The starting design was a nanobody (VHH) set against a bacterial HicB family antitoxin from a toxin-antitoxin system.

Target sequence: MGRPKKPDSNPTDYKRGFNAENYERLYPWARRGRKAFYTMAAKQAGLSLNEFIIAAIEEKMERDSPDTYKQMQEETKN

Starting design: DVQLQESGGGLVQAGGSLRLSCAASGSTLSAYVVGWWRQAPGKEREFVARIWRGSDIRLADSVKGRFTISIDSAENTLALQMNRLKPEDTAVYYCFAYRGQKYWGQGTQVTVSS

Predicted starting complex, target first:
Amino acid sequence: MGRPKKPDSNPTDYKRGFNAENYERLYPWARRGRKAFYTMAAKQAGLSLNEFIIAAIEEKMERDSPDTYKQMQEETKN
Amino acid sequence: DVQLQESGGGLVQAGGSLRLSCAASGSTLSAYVVGWWRQAPGKEREFVARIWRGSDIRLADSVKGRFTISIDSAENTLALQMNRLKPEDTAVYYCFAYRGQKYWGQGTQVTVSS
């Protein structure tokens, strides 16, 4: 759910509008001290922490909610 | 489970090129994070490059502009094109796949002579 934004262009939004059009932020919080271990595990898989989190969510969706997973793949490109 | 087999390593002069290949069997590579790691004598294994979800590519800074990674979906093979090779690229190169579990090939030696 978005906060209100100007309906017209914004220099900051214009400069990063390319990324903002393609991505939205998730806000997970972790218990202090765990982020370093998540990051280490991500690195061992060849991923950034963000990529590792997304990969883990999508693997869980494919396993636990396969119809929703398939719909997501069809409705969001690639 | 996926089984990985590397090929294409060898001896090459500095400035030269090599193309590594990794044949996969048992599963389709596009379902995995797939890539290459390397290990030089006396050093820890280090990340080289990977493809995620068949198209999302990341390369280590030390090889950007010199190495290219790709998947051939029809042949279920992963490739690493290595150009402008340096002695510092000398290592055993391992094919890697990840999906909940890690899978490694046996490794292929790349030696770059000055």
């Amino acid at each position: 759910m978005g906060r209100p934004k100007k309906p017209d262009s914004n220099p900051t939004d214009y400069k990063r509008g390319f990324n903002a059009e393609n991505y939205e932020r998730l806000y997970p919080w972790a218990r202090r001290g765990r982020k370093a271990f998540y990051t280490m595990a991500a690195k061992q898989a060849g991923l950034s922490l963000n990529e590792f989190i997304i990969a883990a969510i999508e693997e869980k969706m494919e396993r636990d909610s396969p119809d929703t997973y398939k719909q997501m793949q069809e409705e969001t490109k690639n | 489970d996926v089984q990985l087999q590397e090929s294409g390593g060898g001896l090459v002069q500095a400035g030269g090129s090599l193309r590594l290949s990794c044949a996969a069997s048992g599963s389709t590579l596009s379902a995995y994070v797939v890539g290459w790691w390397r290990q030089a004598p006396g050093k820890e294994r280090e990340f080289v490059a990977r493809i995620w979800r068949g198209s999302d590519i990341r390369l280590a800074d030390s090889v950007k502009g010199r190495f290219t990674i790709s998947i051939d979906s029809a042949e279920n093979t992963l490739a690493l094109q290595m150009n402008r090779l340096k002695p510092e690229d000398t290592a055993v190169y391992y094919c890697f796949a990840y999906r909940g579990q890690k899978y490694w090939g046996q490794g292929t030696q790349v030696t770059v002579s000055s």

Residues are numbered sequentially along each chain, not by an antibody scheme. All structures and effects on binding were computed, not measured, and reflect how a structure prediction judged the interface.

The binder covered a largely helical surface. Its framework residues Trp37 and Phe47 lay against target Gln44 and Gly46, and CDR1 Val33 met target Leu47. In CDR2, Trp52 spread over target Leu47, Glu51, Ile54 and Ala55, Arg50 and Arg53 paired with target Glu51 and Glu58, and Asp56 sat near Glu51. In CDR3, Phe96 and Tyr98 gathered around target Ala45, Arg99 reached target Glu59 and Glu62, and Lys102 hydrogen-bonded to target Gln44.

Each candidate was made by editing the best binder so far, called the parent sequence.

## Candidate 1

Arg58 to Leu in CDR2, with Arg99 to Lys and Gly100 to Ala in CDR3, weakened the modelled interaction. Arg99 had formed a salt bridge with target Glu62, whereas the other two only grazed the target. Shorter lysine may have bridged less well, but the candidate could not be placed reliably, and its edits were dropped.

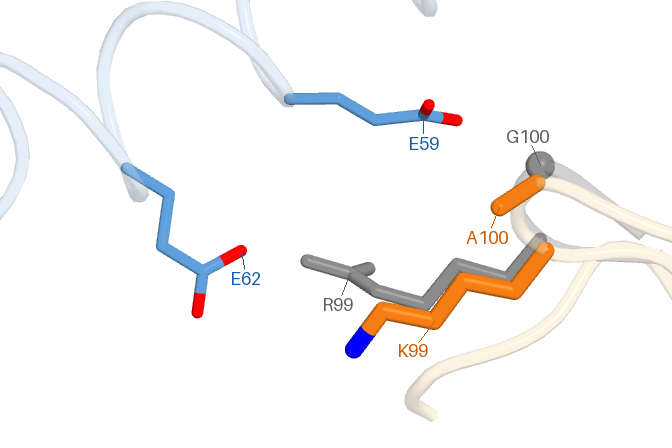
Arg99 to Lys and Gly100 to Ala are overlaid on the parent's pose, with old side chains gray, new ones orange, and target Glu59 and Glu62 blue. These views use one predicted model apiece and draw its polar contacts as dashes; the description keeps to bonds found in a majority of the models.

## Candidate 2

With Arg50 to Tyr and Gly100 to Asn, the modelled interaction became weaker, and the parent sequence stayed. Arg50 had both paired with target Glu51 and hydrogen-bonded to the backbone of target Gly46. Uncharged tyrosine cannot do both jobs, a plausible cost, although no dependable pose emerged and Asn100 may have contributed.

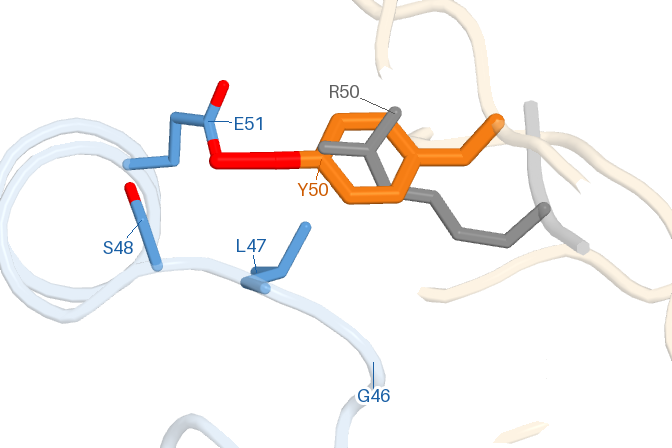
Arg50 to Tyr is shown beside target Gly46, Leu47, Ser48 and Glu51.

## Candidate 3

Two CDR3 edits, Arg99 to Tyr and Gln101 to Arg, made the modelled interaction stronger, and both were carried forward. Tyr99 still rested against target Glu59 and replaced the salt bridge to target Glu62 with a hydrogen bond. A ring tipped with a hydroxyl may suit these glutamates, which offer both carbon stems and acceptors. Position 101 made no lasting contact either way, though its new charge could have complemented the acidic surface.

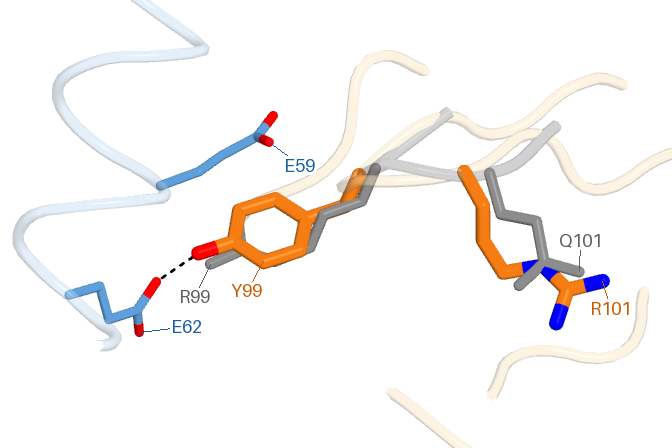
Arg99 to Tyr and Gln101 to Arg appear with target Glu59 and Glu62.

## Candidate 4

Tyr99 to Gln and Lys102 to Ala gave a weaker modelled interaction and were discarded. The binder's placement became uncertain. Alanine cannot reproduce Lys102's hydrogen bond to target Gln44, and glutamine lacks the ring that lay against target Glu59, so either loss could have mattered.

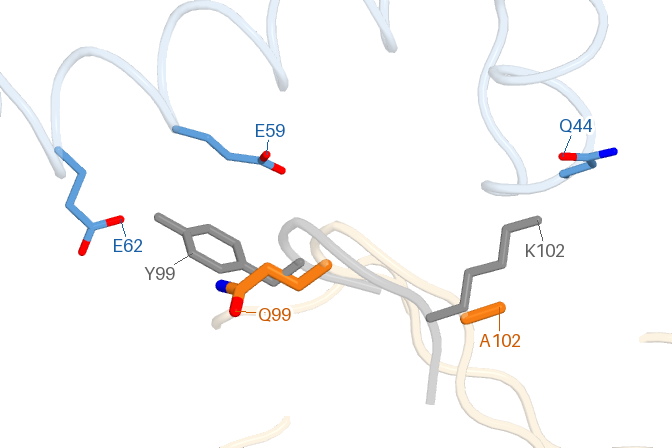
Tyr99 to Gln and Lys102 to Ala are drawn with target Gln44, Glu59 and Glu62.

## Candidate 5

Combining Arg50 to Pro, Asp56 to Asn and Gly100 to Asn weakened the modelled interaction greatly, and none was kept. No reliable pose was found. Proline cannot supply arginine's bonds to target Gly46 and Glu51 and can distort a strand, which perhaps outweighed any relief from neutralizing Asp56 near that glutamate.

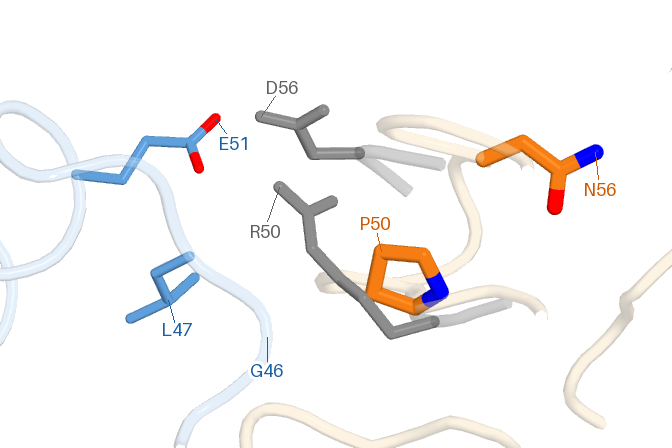
Arg50 to Pro and Asp56 to Asn are overlaid on the parent's pose near target Gly46, Leu47 and Glu51.

## Candidate 6

Thr28 to Ser in CDR1 and Arg53 to Lys in CDR2 left the modelled interaction about the same, so the parent sequence stood. Neither residue at 28 engaged the target. Lys53 lost the salt bridge to target Glu58 and only brushed Ile54, Glu58 and Asn78, suggesting that this bridge was not essential.

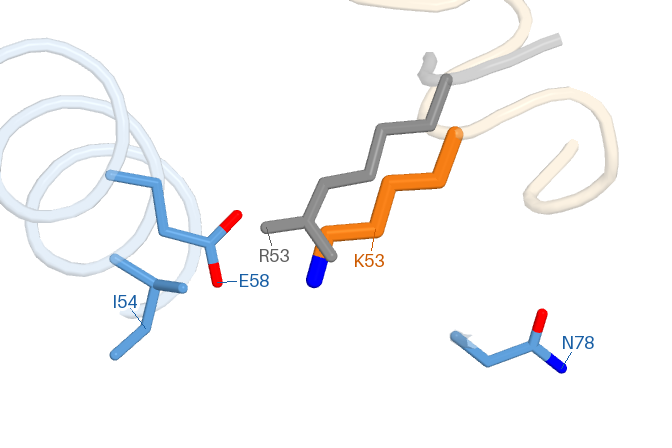
Arg53 to Lys is shown with target Ile54, Glu58 and Asn78.

## Candidate 7

After Ser30 to Arg and Ala31 to Asp in CDR1, plus Asp56 to Lys, the modelled interaction grew stronger, and all three were retained. Lys56 merely skimmed target Asn78, but a negative charge beside target Glu51 was gone. That relief may explain the gain, though it was not isolated. Arg30 found no steady partner, Asp31 came near the like-charged target Glu62, and binder Trp52 lost contact with target Ile54.

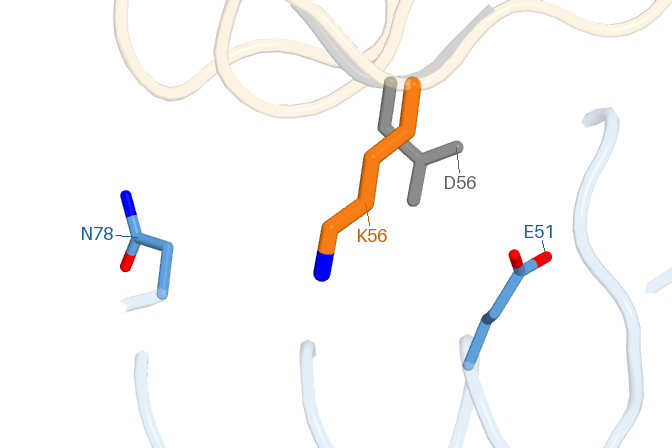
Asp56 to Lys appears beside target Glu51 and Asn78.

## Candidate 8

Arg50 to Met with Tyr98 to Val made the modelled interaction much weaker, and the pair was rejected. Methionine is long but lacks the charge and donors that engaged target Glu51 and Gly46. Valine probably could not span target Ala45 and Phe52 as Tyr98 had, but the pose was too uncertain to tell.

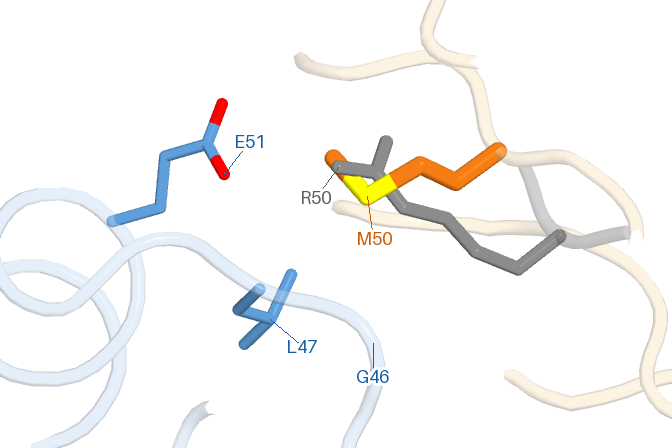
Arg50 to Met is drawn with target Gly46, Leu47 and Glu51.

## Candidate 9

Arg50 to Lys and Tyr98 to Leu sharply weakened the modelled interaction and were not adopted. Keeping a positive charge for target Glu51 and a hydrophobic group for target Ala45 and Phe52 did not preserve a clear pose. Arginine's branched head, tyrosine's flat ring, or both seemed to matter.

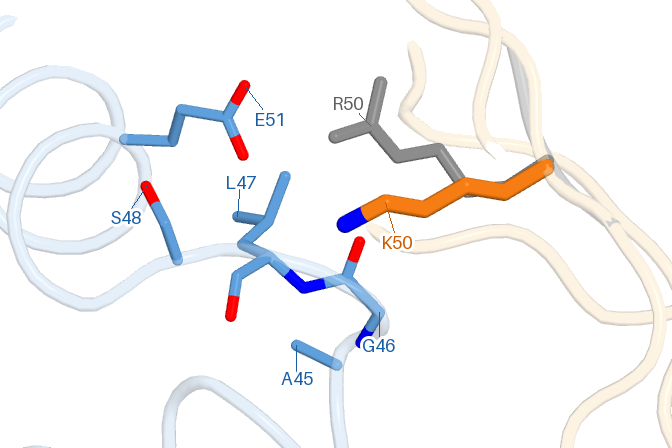
Arg50 to Lys is overlaid on the parent's pose near target Gly46, Leu47 and Glu51.

## Candidate 10

In CDR2, Arg53 to Lys and Arg58 to Lys strengthened the modelled interaction and entered the parent sequence. Lys53 kept the bridge to target Glu58 and the contact with target Asn78, adding a backbone hydrogen bond to the latter. Binder Trp52 regained target Ile54, while binder position 58 gave up a bridge it had by then formed with target Glu51. Since Lys53 had brought no gain in candidate 6, any benefit from it probably depended on its neighbours.

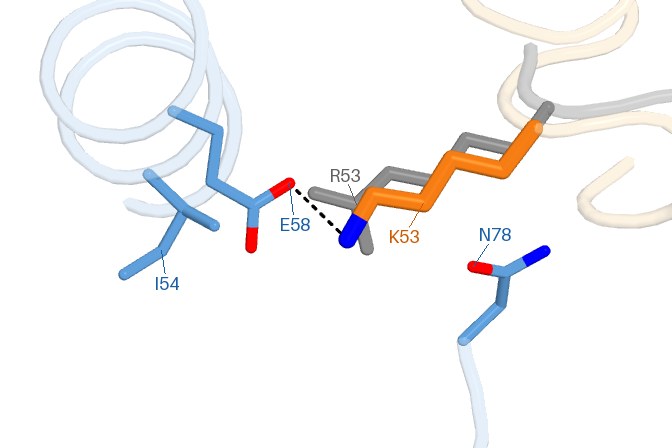
Arg53 to Lys appears with target Ile54, Glu58 and Asn78.

## Candidate 11

Arg30 to Lys and Gly100 to Asp produced a far weaker modelled interaction and were dropped. Arg30 had no regular partner, but the Gly100 backbone now hydrogen-bonded to target Glu59 in the parent. Adding a side chain may have disturbed that close approach, although no trustworthy pose was available to show it.

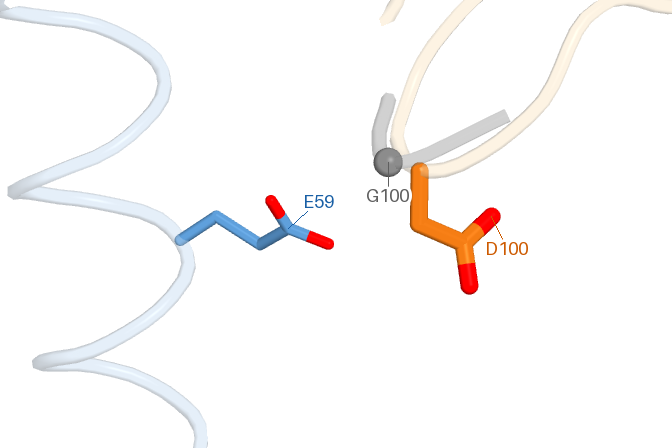
Gly100 to Asp is shown beside target Glu59.

## Candidate 12

With Lys53 to Arg, Tyr98 to Arg and Tyr99 to His, the modelled interaction weakened greatly, leaving the parent sequence unchanged. The pose was unresolved. Arginine had been tolerated at 53, so suspicion fell on CDR3: Arg98 would bring charge to nonpolar target Ala45 and Phe52, and His99 might fall short of target Glu62.

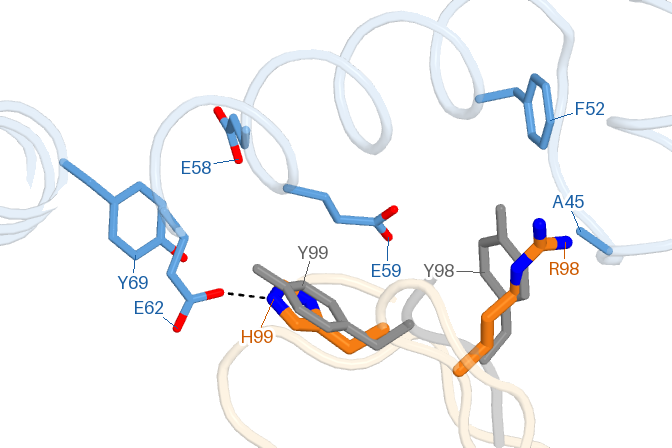
Tyr99 to His and Tyr98 to Arg are drawn with target Ala45, Phe52, Glu59 and Glu62.

## Candidate 13

Lys53 to Gly, Tyr99 to Arg and Lys102 to Phe left the modelled interaction much weaker and were set aside. They removed the bridge to target Glu58, took the ring from target Glu59 and Glu62, and put a bulky group where lysine had met target Gln44. Without a settled pose, the cause remained unclear.

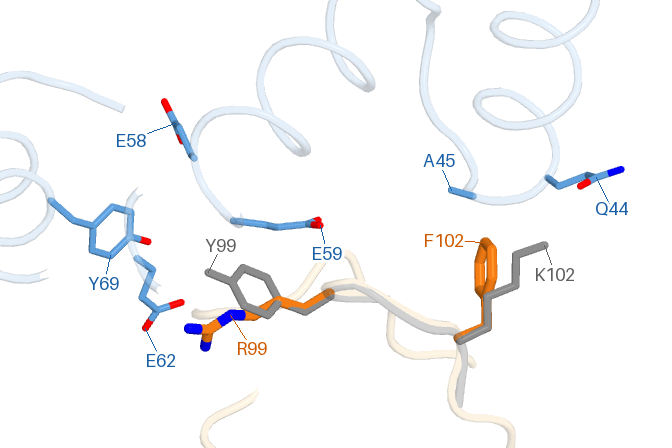
Tyr99 to Arg and Lys102 to Phe are overlaid on the parent's pose near target Gln44, Glu59 and Glu62.

## Candidate 14

Trp52 to Lys and Tyr98 to Ile greatly weakened the modelled interaction, and neither was kept. Trp52 had covered target Leu47, Glu51, Ile54 and Ala55, and Tyr98 had covered target Ala45 and Phe52. Losing both aromatic faces probably stripped away much of the nonpolar contact, consistent with the lack of a definite pose.

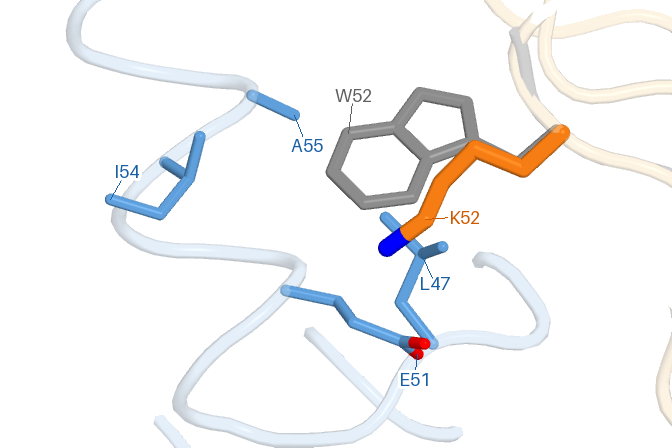
Trp52 to Lys is overlaid on the parent's pose beside target Leu47, Glu51, Ile54 and Ala55.

## Candidate 15

Following Arg30 to Gly and Trp52 to Tyr, the modelled interaction was far weaker, so the parent sequence remained. Tyr52 reached target Leu47 and Glu51 but not Ile54 or Ala55, and binder Lys53 and Lys56 lost contacts with target Asn78. Position 30 had no stable contact before or after, making the smaller ring the likelier cause.

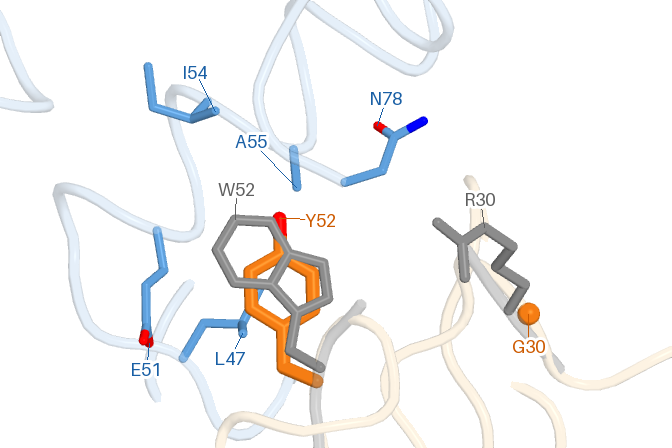
Trp52 to Tyr and Arg30 to Gly appear with target Leu47, Glu51, Ile54, Ala55 and Asn78.

## Candidate 16

Phe96 to Ser and Tyr98 to Arg weakened the modelled interaction severely and were discarded. Both rings had lain against target Ala45, with Tyr98 also meeting target Phe52. A small polar group and a charged one would presumably cover this nonpolar patch poorly, though the binder could not be positioned with certainty.

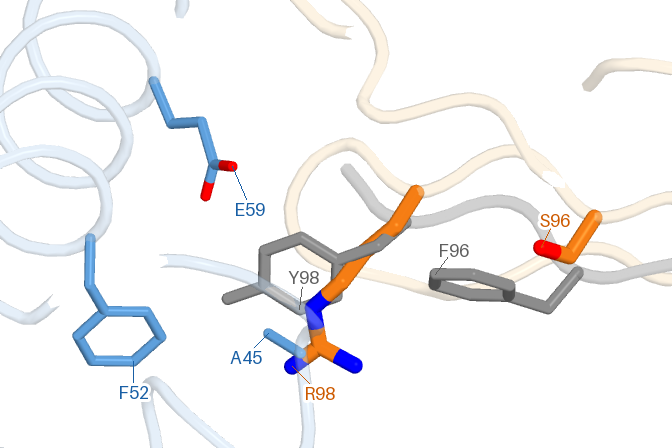
Tyr98 to Arg and Phe96 to Ser are shown with target Ala45, Phe52 and Glu59.

## Candidate 17

Thr28 to Ser and Leu29 to Ser, both in CDR1, yielded a stronger modelled interaction and were carried forward. Neither position held the target before or after. However, binder Arg30 gained a salt bridge with target Glu62, and binder Asp31 now lay near target Glu58 instead of Glu62. The serines may therefore have acted indirectly, by letting the loop rearrange.

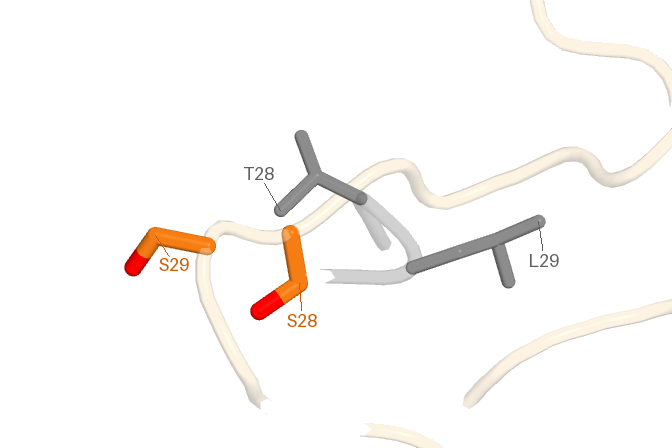
Thr28 to Ser and Leu29 to Ser are shown with no target residue close enough to draw.

## Candidate 18

Lys53 to Arg and Gly100 to Glu made the modelled interaction weaker and were not retained. Arg53 preserved the contacts with target Glu58 and Asn78. Glu100 leaned on target Glu59 and bridged to target Arg63, but the backbone hydrogen bond to Glu59 disappeared, and binder Trp52 lost target Ile54. The new salt bridge apparently did not repay those losses.

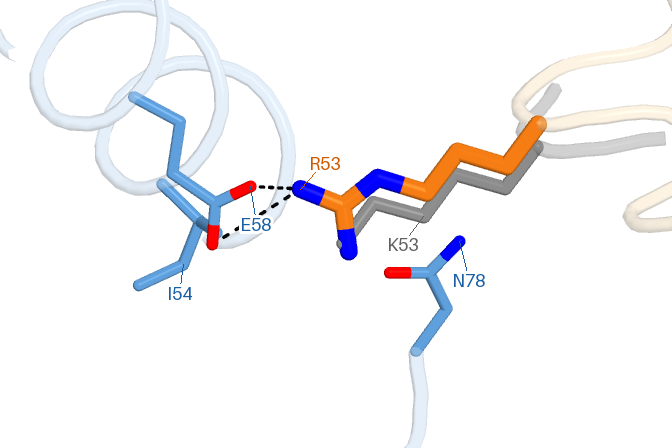
Lys53 to Arg is drawn with target Ile54, Glu58 and Asn78.

## Candidate 19

With Gly100 to Tyr and Lys102 to Gln, the modelled interaction became much weaker, and the parent sequence stood. Tyr100 touched target Glu59 without glycine's backbone hydrogen bond, while Gln102 bonded to the backbone of target Gln44 but no longer nestled against it. Binder Arg30 lost its bridge to target Glu62, which binder Asp31 again approached. New contacts from Asp31 to target Tyr69 and from binder Lys56 to target Asn78 seemed insufficient compensation.

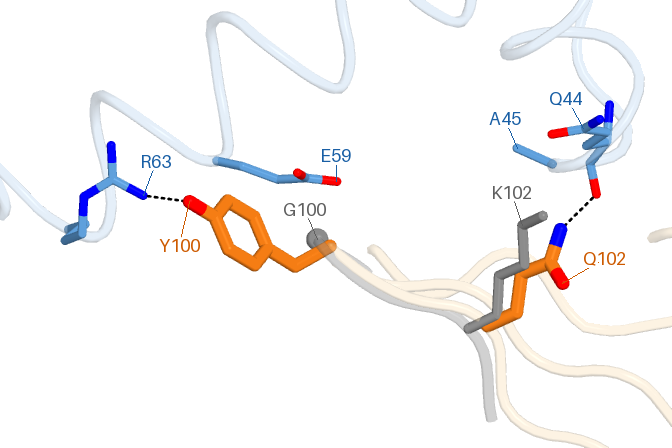
Gly100 to Tyr and Lys102 to Gln appear with target Gln44, Ala45, Glu59 and Arg63.

## What the predictions favored

Candidate 17 was the best design, with a confidently predicted interface and a far stronger modelled interaction than the start.

Final design: DVQLQESGGGLVQAGGSLRLSCAASGSSSRDYVVGWWRQAPGKEREFVARIWKGSKIKLADSVKGRFTISIDSAENTLALQMNRLKPEDTAVYYCFAYYGRKYWGQGTQVTVSS

It carried Thr28 to Ser, Leu29 to Ser, Ser30 to Arg, Ala31 to Asp, Arg53 to Lys, Asp56 to Lys, Arg58 to Lys, Arg99 to Tyr and Gln101 to Arg.

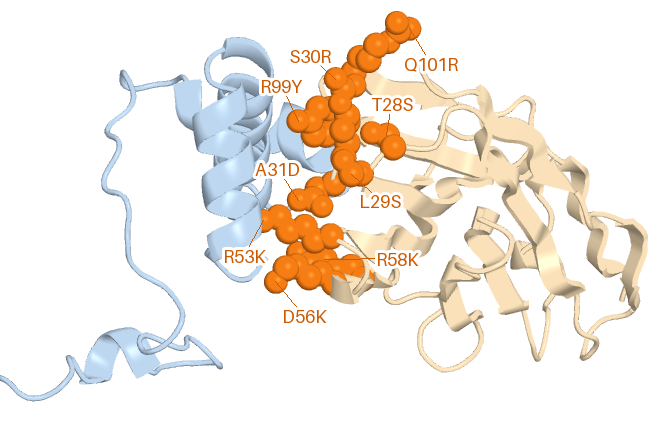
The final complex is shown with the target pale blue, the binder pale orange, and side chains that differ from the start as orange spheres.

Because edits always came in groups, preferences at single positions are inferences. The predictions favored aromatic cover for the target's nonpolar patch: binder Trp52 across target Leu47, Ile54 and Ala55, and binder Phe96 and Tyr98 at target Ala45. Binder Val33, Trp37 and Phe47 adjoined this core but were never varied.

Along the target's acidic helix, they favored positive charges and hydrogen-bond donors: binder Arg50 for target Glu51 and the nearby Gly46 backbone, a basic residue at 53 for target Glu58, and binder Tyr99 and Arg30 for target Glu62. They also favored glycine at 100, whose backbone met target Glu59, lysine at 102 for target Gln44, and small polar residues at binder positions 28 and 29.

The predictions argued against replacing binder Arg50, even with lysine, exchanging the core aromatics for smaller or charged residues, or adding a side chain at 100. An acid at binder position 56, beside target Glu51, also appeared best avoided, although Asp31 was tolerated near a like charge.